Q: The target is a bacterial GmrSD restriction endonucleases N-terminal domain-containing protein: MGLSQEIEKWRKEIQSDRLSMSIGELEGIYERNEINIHPKFQRVLRWTTSQKSKLIESILLRIPLPPIFVAQDSNGTWDVVDGAQRLGTIFEFLGILKDERGLVRPPLALEESTLLPSLAGCSFDTGETKFPLPERLDFRRSRLEAISELAA

The starting binder is: SSSDKLFELIARRAAYSASQNFKATGKKNSDDFKKYLLDIFDFLQEKFGKKLSDEKIKEIIKEFQ

Modelled complex:
């Protein structure tokens, strides 16, 4: 018995994955109710519009973000354990975030940010100042990392 | 037990993830971070059907605070 056998034992028992997913893929699984954002996690770490805008700025500039952390159920769906504010912000900007009643919240309109002042007043695809199609495609192609832990 | 050690590892990884995400948002209020971790641990205990002792919870919070 040695280090190699101990490593193999724990690798078989630890059922975690690291996944790279596009915002478009996350959008799709959210709309199909395959990933759950629990409102209590959003209320505890409520972000200001300025903080939300800085996240969108970071995504547009390809600044690396920490992974989101999800628990995977036996049926394969995900519950967000950490990263609810980040995902919530992304979905709010896309105009698909649902409140506790299941009603879609108004889309996020951005505030000016440190590096991209032209973001001020922008929405993804609604209203008077919105992202052009190339920027919308680019945003949806941006990638996030997720760490998934199998529950049960 | 082996199952209990795995749950503790998962809780520590979630706490590490929360620490990194909390820093990325620019938030610096340690009381908000502690409250966030307590909510995460409550959720994990329910979802996984496992428990963390109060001493373990304090230990993990101190480690990542």
């Amino acid at each position: 018995m040695g280090l190699s056998q101990e490593i193999e034992k724990w690798r078989k028992e630890i059922q975690s994955d690291r996944l790279s997913m596009s915002i478009g893929e996350l959008e799709g699984i959210y709309e199909r109710n395959e990933i759950n954002i629990h409102p209590k996690f959003q209320r505890v770490l409520r972000w200001t519009t300025s903080q939300k805008s800085k996240l969108i700025e970071s995504i547009l500039l390809r600044i690396p973000l920490p992974p989101i952390f999800v628990a995977q159920d036996s049926n394969g769906t995900w519950d967000v354990v950490d990263g609810a504010q980040r995902l919530g912000t992304i979905f709010e900007f896309l105009g698909i975030l649902k409140d506790e009643r299941g009603l879609v919240r108004p889309p996020l309109a951005l505030e000016e940010s440190t590096l991209l002042p032209s973001l001020a007043g922008c929405s993804f695809d609604t209203g008077e100042t919105k992202f052009p199609l190339p920027e919308r495609l680019d945003f949806r192609r941006s990638r996030l990392e997720a760490i998934s832990e199998l529950a049960a | 037990s082996s199952s209990d050690k795995l749950f503790e590892l998962i809780a520590r990884r979630a706490a590490y993830s929360a620490s990194q995400n909390f820093k990325a948002t620019g938030k610096k209020n340690s009381d908000d971070f502690k409250k966030y971790l307590l909510d995460i641990f409550d959720f994990l205990q329910e979802k996984f059907g496992k428990k963390l002792s109060d001493e373990k919870i304090k230990e993990i919070i101190k480690e990542f605070q």

A: Every structure and outcome here is a computed prediction, and none comes from an assay.

Q: Is isoleucine in place of the binder's Phe43 bad news for binding?

A: No, it's predicted to be good news, and this mutant becomes the incumbent, the best design so far. On the binder's second helix, phenylalanine lies against the target's His38, Phe41, Asp79 and Val81. Isoleucine keeps only His38 and Phe41, and the binder's Lys47 loses its salt bridge to the target's Asp73. These losses don't explain the gain.

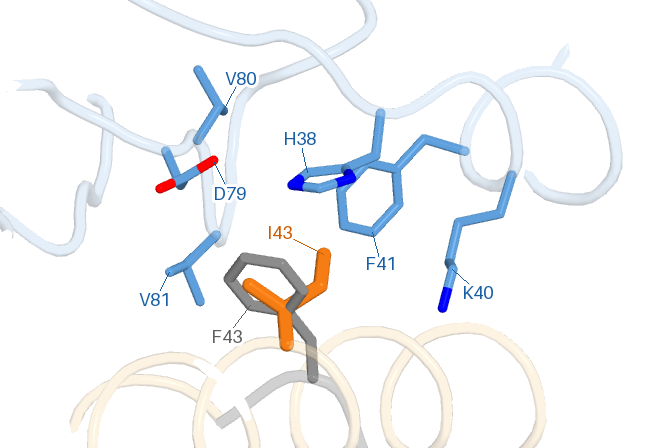
Isoleucine (orange) in place of Phe43 (gray), with the target's residues, including His38, Phe41, Asp79 and Val81, in blue. These views use one predicted model apiece and draw its polar contacts as dashes; a bond that most other predictions lack is treated as absent in the text.

Q: Evaluate the effect on affinity of alanine in place of Ser17.

A: Predicted affinity falls sharply, and the incumbent stays. From the first helix, serine hydrogen-bonds to the target's Asp82. Alanine lacks the hydroxyl, and the mutant finds no reliable placement, suggesting that this bond anchors the binder.

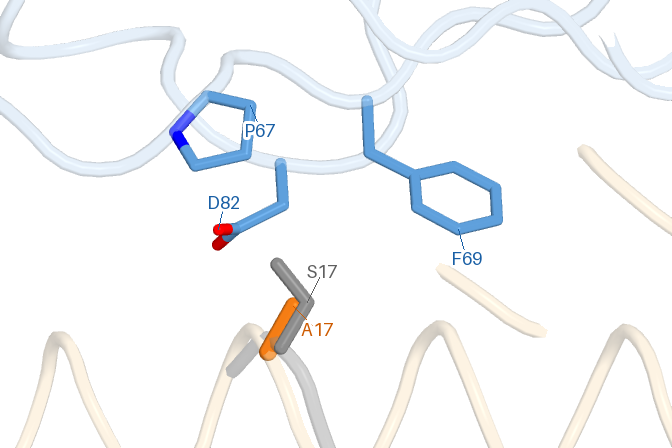
Alanine in place of Ser17, with the target's Pro67, Phe69 and Asp82.

Q: Is the mutant with isoleucine in place of Tyr36, serine in place of Lys47 and valine in place of Phe48 worse at binding than the incumbent?

A: Yes, far worse in the prediction, with no trustworthy binding position. The changes remove Tyr36's hydrogen bond to the target's Asp82, Lys47's salt bridge to Asp79, and the ring that rests on the target's Glu149, Leu150 and Ala151. No single change can be blamed.

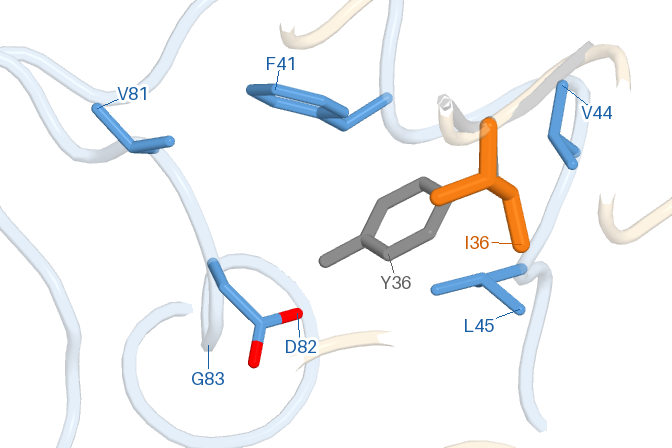
Isoleucine in place of Tyr36, laid onto the earlier design's pose, with the target's Phe41, Leu45 and Asp82.

Q: How does binding shift, if at all, with phenylalanine in place of Leu6, glutamate in place of Arg13 and methionine in place of Asp39?

A: Modelled binding shifts steeply downward, and the pose becomes uncertain. In the incumbent, Leu6 touches the target's Glu13 and Ile14, and Asp39 touches its Lys40. Arg13 hydrogen-bonds to the target's Ser16, leans on Phe69 and pairs with Glu149. Glutamate would put like charges together there, a plausible but unisolated cause.

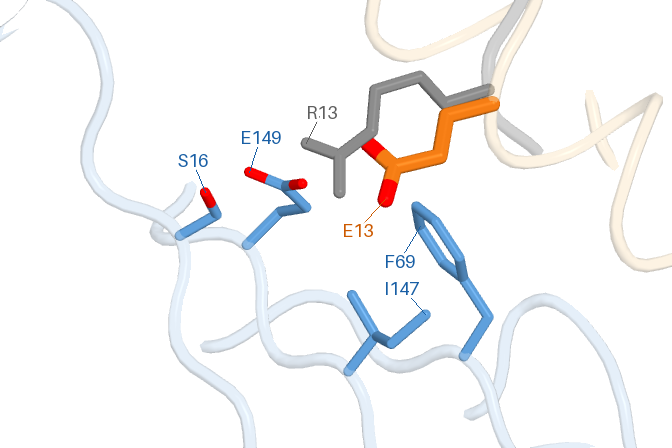
Glutamate in place of Arg13, with the target's Ser16, Phe69 and Glu149.

Q: Is valine in place of Lys47 bad news?

A: No, it's predicted to be neither good nor bad, so lysine stays. Valine trades the salt bridge with the target's Asp79 for simple contact with Ala71, Asp73 and Asp79. The charge pair appears dispensable.

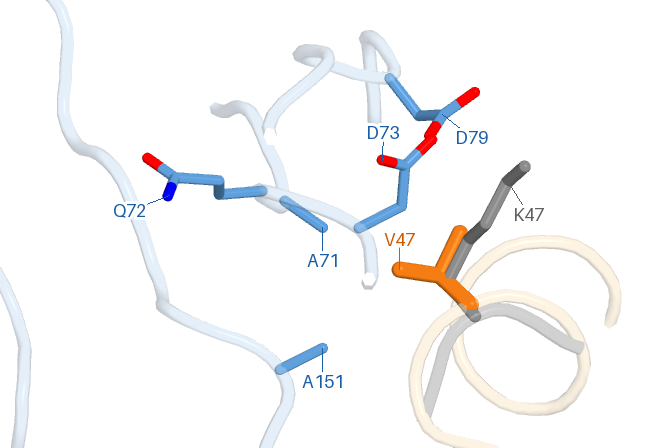
Valine in place of Lys47, with the target's Ala71, Asp73 and Asp79.

Q: Evaluate the effect of leucine in place of Ile43.

A: Computed affinity increases, and leucine is carried forward. It keeps the target's His38 and Phe41 and regains Val81, while the binder's Asp39 now meets Phe41. Phenylalanine also reached Val81, so the advantage probably lies in how leucine's shape fits this patch.

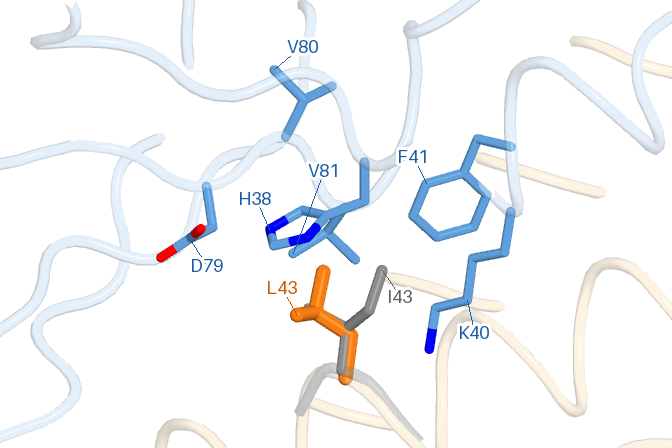
Leucine in place of Ile43, with the target's His38, Phe41 and Val81.

Q: Is the mutant with serine in place of Asn21, glutamate in place of Thr25 and glutamate in place of Asp42 worse than the incumbent?

A: No, it's predicted to be far better, and all three are kept. Ser21 preserves the hydrogen bonds to the target's Asp82 and Arg86. Glu25 stays against the target's Trp47, though a backbone hydrogen bond to Gln51 goes. Asp42 only grazes the target's Lys40, whereas the longer glutamate forms a salt bridge. The binder also gains contact with the target's Pro66, Phe69 and Ala71. The new bridge may help, but the credit belongs to the set.

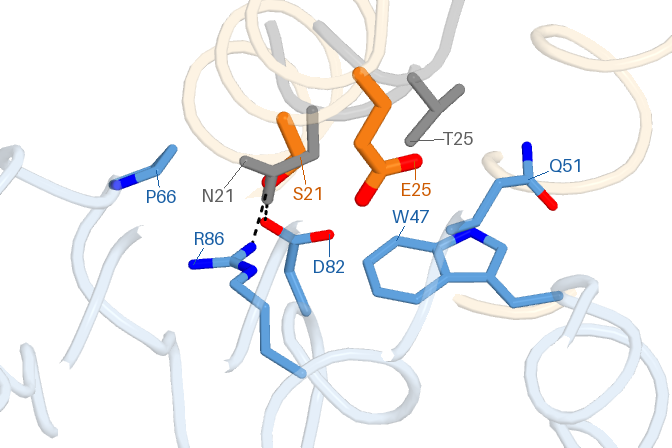
Serine in place of Asn21 and glutamate in place of Thr25, with the target's Trp47, Gln51, Asp82 and Arg86.

Q: How does binding shift with glutamate in place of Ser2, arginine in place of Ile40 and valine in place of Leu43?

A: It doesn't shift appreciably in the prediction, so the incumbent stands. Glu2 forms a salt bridge with the target's Lys9. Arg40 forms one with Asp82 but leaves Phe41. Val43 loses the target's Val81, and the binder's Tyr36 loses its hydrogen bond to Asp82. Gains and losses may cancel.

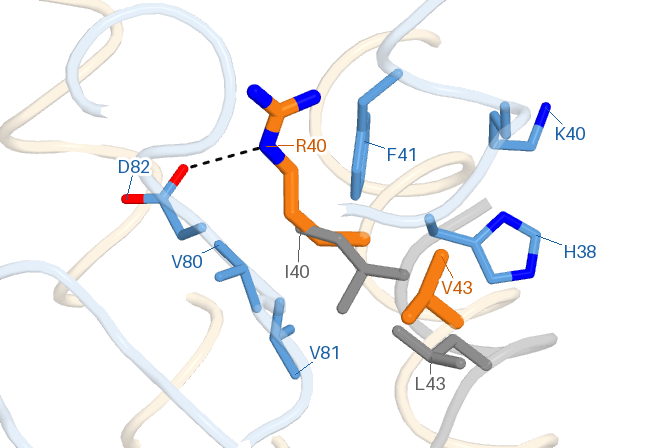
Valine in place of Leu43 and arginine in place of Ile40, with the target's His38, Phe41, Val81 and Asp82.

Q: Is leucine in place of Ala14 bad news?

A: Yes, very bad news for predicted binding. Alanine sits against the target's Phe69. Leucine also reaches Val81, but the binder's Arg13 and Ser17 both come away from Phe69, and Ser17 fits less closely against Asp82. The extra bulk probably displaces these neighbours.

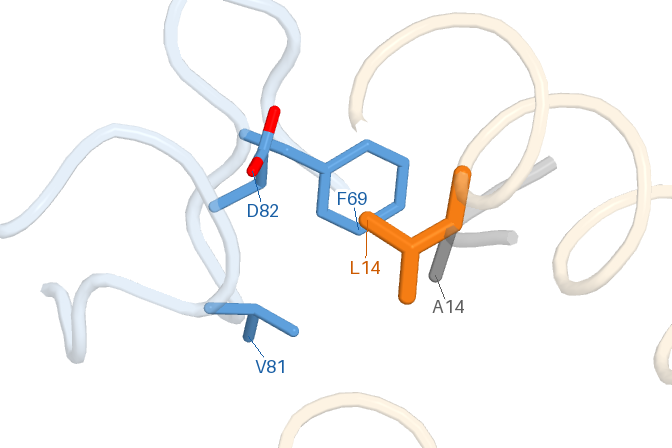
Leucine in place of Ala14, with the target's Phe69, Val81 and Asp82.

Q: Evaluate the effect of lysine in place of Ile40.

A: Predicted affinity decreases. Isoleucine covers the target's Phe41 and Val81. Lysine leaves Phe41, adding a salt bridge to Asp82 and hydrogen bonds to Gln42 and the Val81 backbone. As in the arginine mutant, the binder's Tyr36 loses contact with Phe41. The polar bonds apparently don't repay the lost hydrophobic packing.

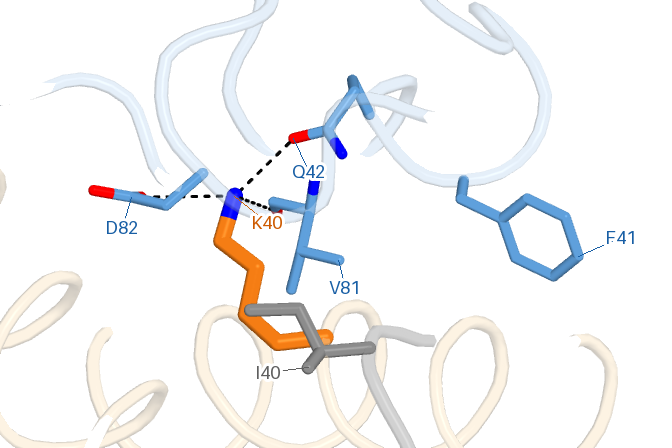
Lysine in place of Ile40, with the target's Phe41, Gln42, Val81 and Asp82.

Q: Is the mutant with glutamate in place of Ser2, leucine in place of Lys5 and lysine in place of Leu6 worse than the incumbent?

A: No, it's computed to be better, and it takes over. At the start of the first helix, Ser2 hardly reaches the target, while Glu2 pairs with its Lys9 and touches Trp10. Leu5 rests on Trp10 as lysine does. Lys6 trades contact with the target's Ile14 for a hydrogen bond to the Glu13 backbone. The binder's Leu9 gains Trp10, and its Arg13 bonds to the Ile14 backbone. Together the changes seem to seat this end better.

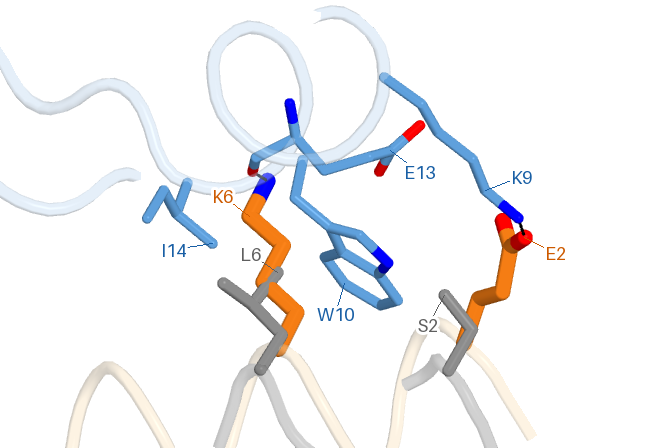
Glutamate in place of Ser2 and lysine in place of Leu6, with the target's Lys9, Trp10, Glu13 and Ile14.

Q: How does binding shift with methionine in place of Ser17, isoleucine in place of Ser21 and glutamate in place of Asp39?

A: Expected binding shifts far downward. Met17 and Ile21 find nonpolar contacts, including the target's Pro67 and Pro66 respectively, but the serines' hydrogen bonds to Asp82 and Arg86 vanish. Glu39 moves from the target's Lys40 and Phe41 to Val44. Stripping those charged residues of their partners is a likely cost, though the changes aren't separated.

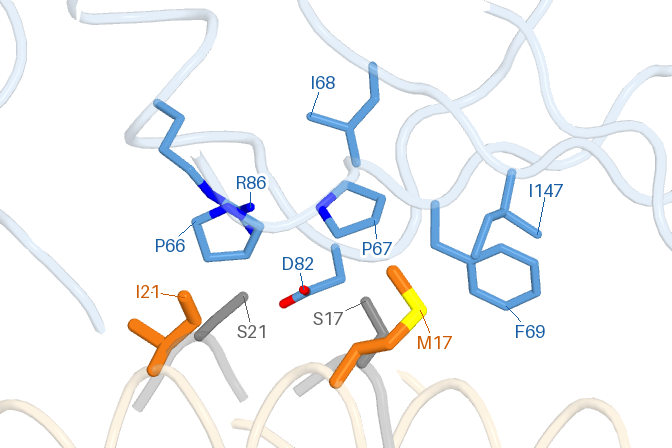
Methionine in place of Ser17 and isoleucine in place of Ser21, with the target's Pro66, Pro67, Phe69, Asp82 and Arg86.

Q: Is glutamine in place of Leu5 bad news?

A: No, neither good nor bad in the prediction, and leucine stays. Glutamine lies against the target's Trp10 too, so this contact seems not to need a hydrophobic side chain.

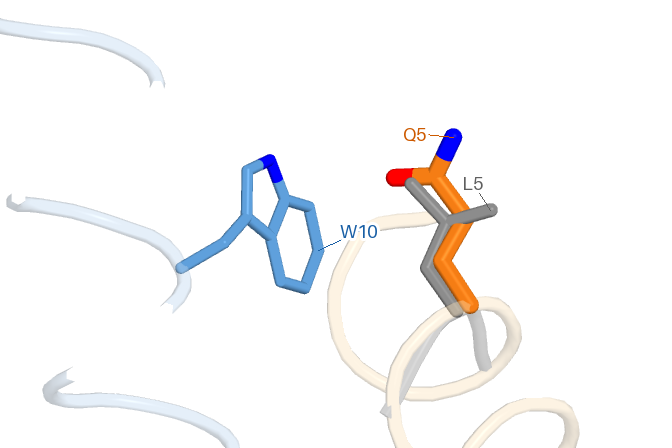
Glutamine in place of Leu5, with the target's Trp10.

Q: Evaluate the effect of arginine in place of Leu5, alanine in place of Ser17 and glutamate in place of Leu44.

A: Modelled affinity drops heavily. Arg5 only brushes the target's Trp10, and Ala17 still touches Asp82 but cannot hydrogen-bond to it. Glu44 gives up leucine's contact with the target's Val81 and brings negative charge near Glu149. Alanine alone was very costly earlier, so it may be enough here.

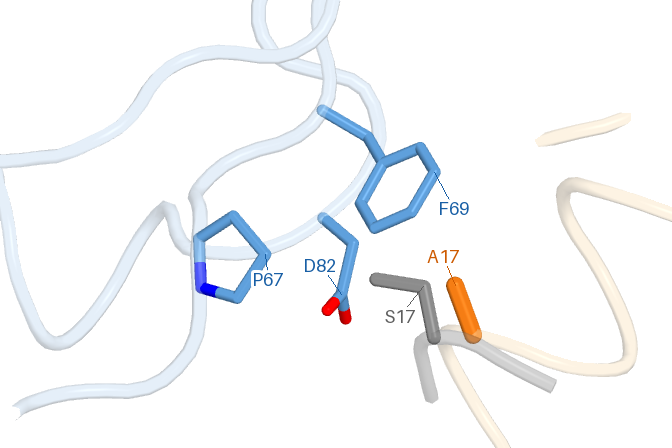
Alanine in place of Ser17, with the target's Pro67, Phe69 and Asp82.

Q: Is the mutant with arginine in place of Lys47 worse than the incumbent?

A: No, they're predicted to be comparable, and lysine remains. Either positive side chain makes the salt bridge to the target's Asp79.

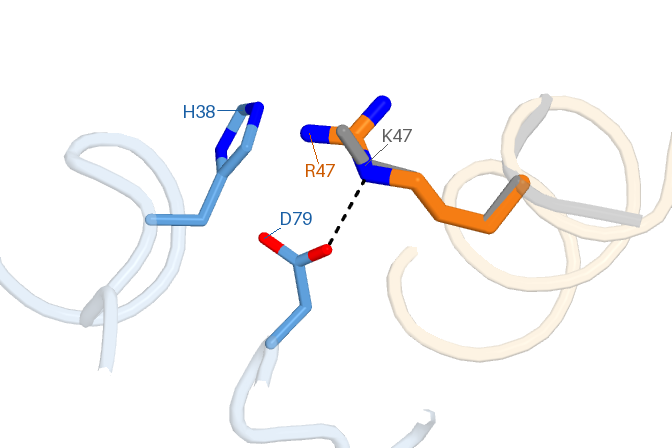
Arginine in place of Lys47, with the target's His38 and Asp79.

Q: How does binding shift with isoleucine in place of Leu5?

A: Computed binding holds about level, so the incumbent stays. Both isomers rest on the target's Trp10, and the different branching seems immaterial.

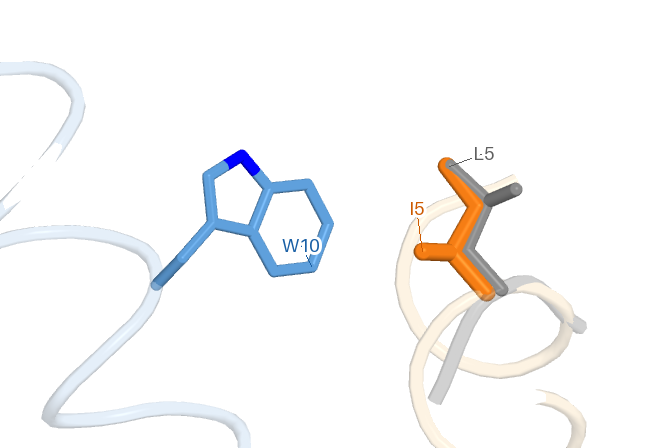
Isoleucine in place of Leu5, with the target's Trp10.

Q: Is phenylalanine in place of Leu9 bad news?

A: No, it's predicted to be neutral, and it isn't adopted. Leucine spans the target's Trp10 and Ile14, while phenylalanine touches only Ile14. That link to Trp10 appears expendable.

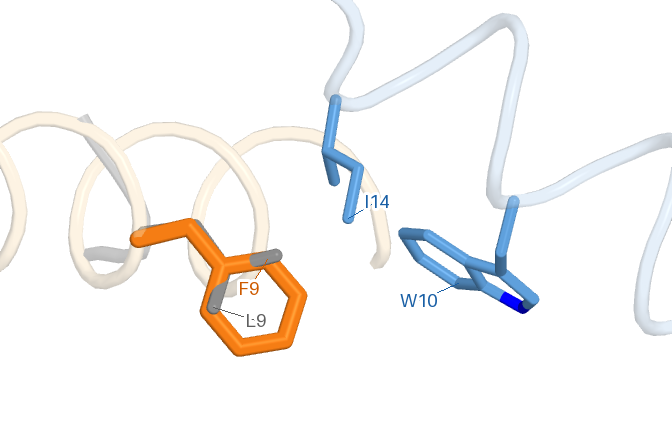
Phenylalanine in place of Leu9, with the target's Trp10 and Ile14.

Q: Evaluate the effect of phenylalanine in place of Leu5.

A: There is no discernible effect on predicted affinity, and leucine is retained. The ring meets the target's Trp10, while the binder's Leu9 loses it. An aromatic partner seems to offer nothing extra.

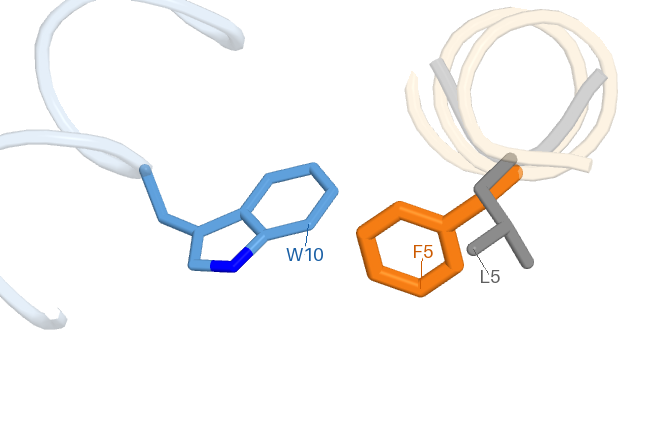
Phenylalanine in place of Leu5, with the target's Trp10.

Q: Is the mutant with serine in place of Glu2, leucine in place of Lys6 and isoleucine in place of Glu25 worse than the incumbent?

A: Yes, it's predicted to be worse. Ser2 reduces the salt bridge with the target's Lys9 to a hydrogen bond. Leu6 touches the target's Trp10, Glu13 and Ile14 but loses the backbone bond to Glu13, and the binder's Arg13 loses its own to Ile14. Ile25 leaves the target's Trp47 for Leu45. This is consistent with Glu2 and Lys6 being useful, but position 25 could also be responsible.

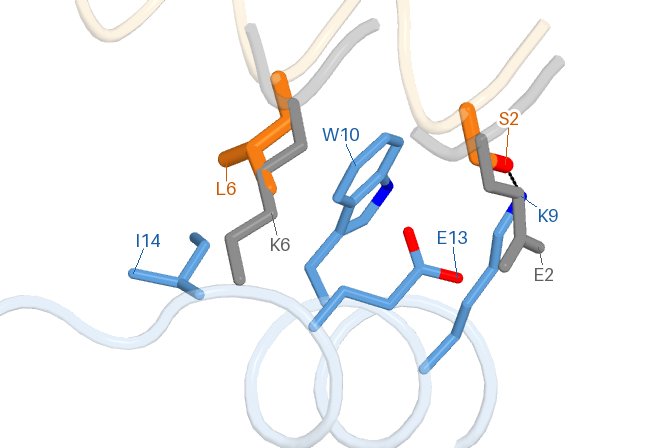
Serine in place of Glu2 and leucine in place of Lys6, with the target's Lys9, Trp10, Glu13 and Ile14.

Q: Which design is best overall?

A: The incumbent, which carries Glu2, Leu5, Lys6, Ser21, Glu25, Glu42 and Leu43. It is predicted to bind far better than the start, with a confidently modelled interface.

Its sequence is: SESDLKFELIARRAAYSASQSFKAEGKKNSDDFKKYLLDIFELLQEKFGKKLSDEKIKEIIKEFQ

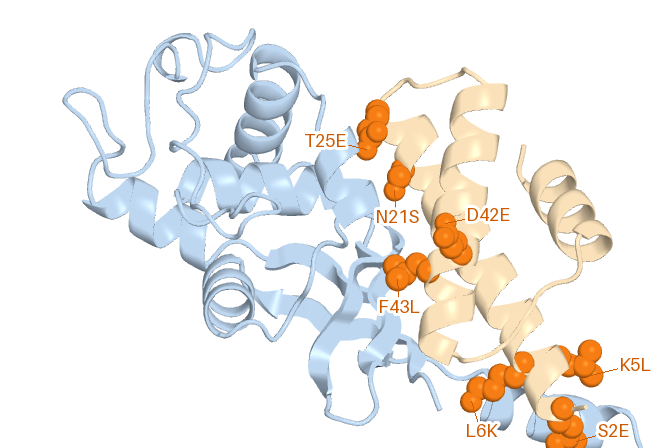
The final complex, with the target pale blue, the binder pale orange and the side chains that differ from the start as orange spheres.

Q: What does this target want from a binder?

A: The predictions favor hydrogen-bond partners for the target's Asp82, supplied by the binder's Ser17, Ser21 and Tyr36, with the clearest case for Ser17. Nearby, they favor a small residue at binder position 14 against the target's Phe69, and aliphatic side chains, Ile40 and Leu43, over its Phe41 and Val81.

On evidence from combined changes only, they also favor complementary charges: the binder's Glu2, Arg13 and Glu42 facing the target's Lys9, Glu149 and Lys40 respectively. The same caution applies to the binder's Lys6, Leu44 and Phe48. Binder positions 5, 9 and 47 tolerate the single changes tried.

The predictions argue against losing the hydroxyl at 17, adding bulk at 14 or putting lysine at 40, and, more tentatively, against acidic side chains at 13 or 44, near the target's Glu149.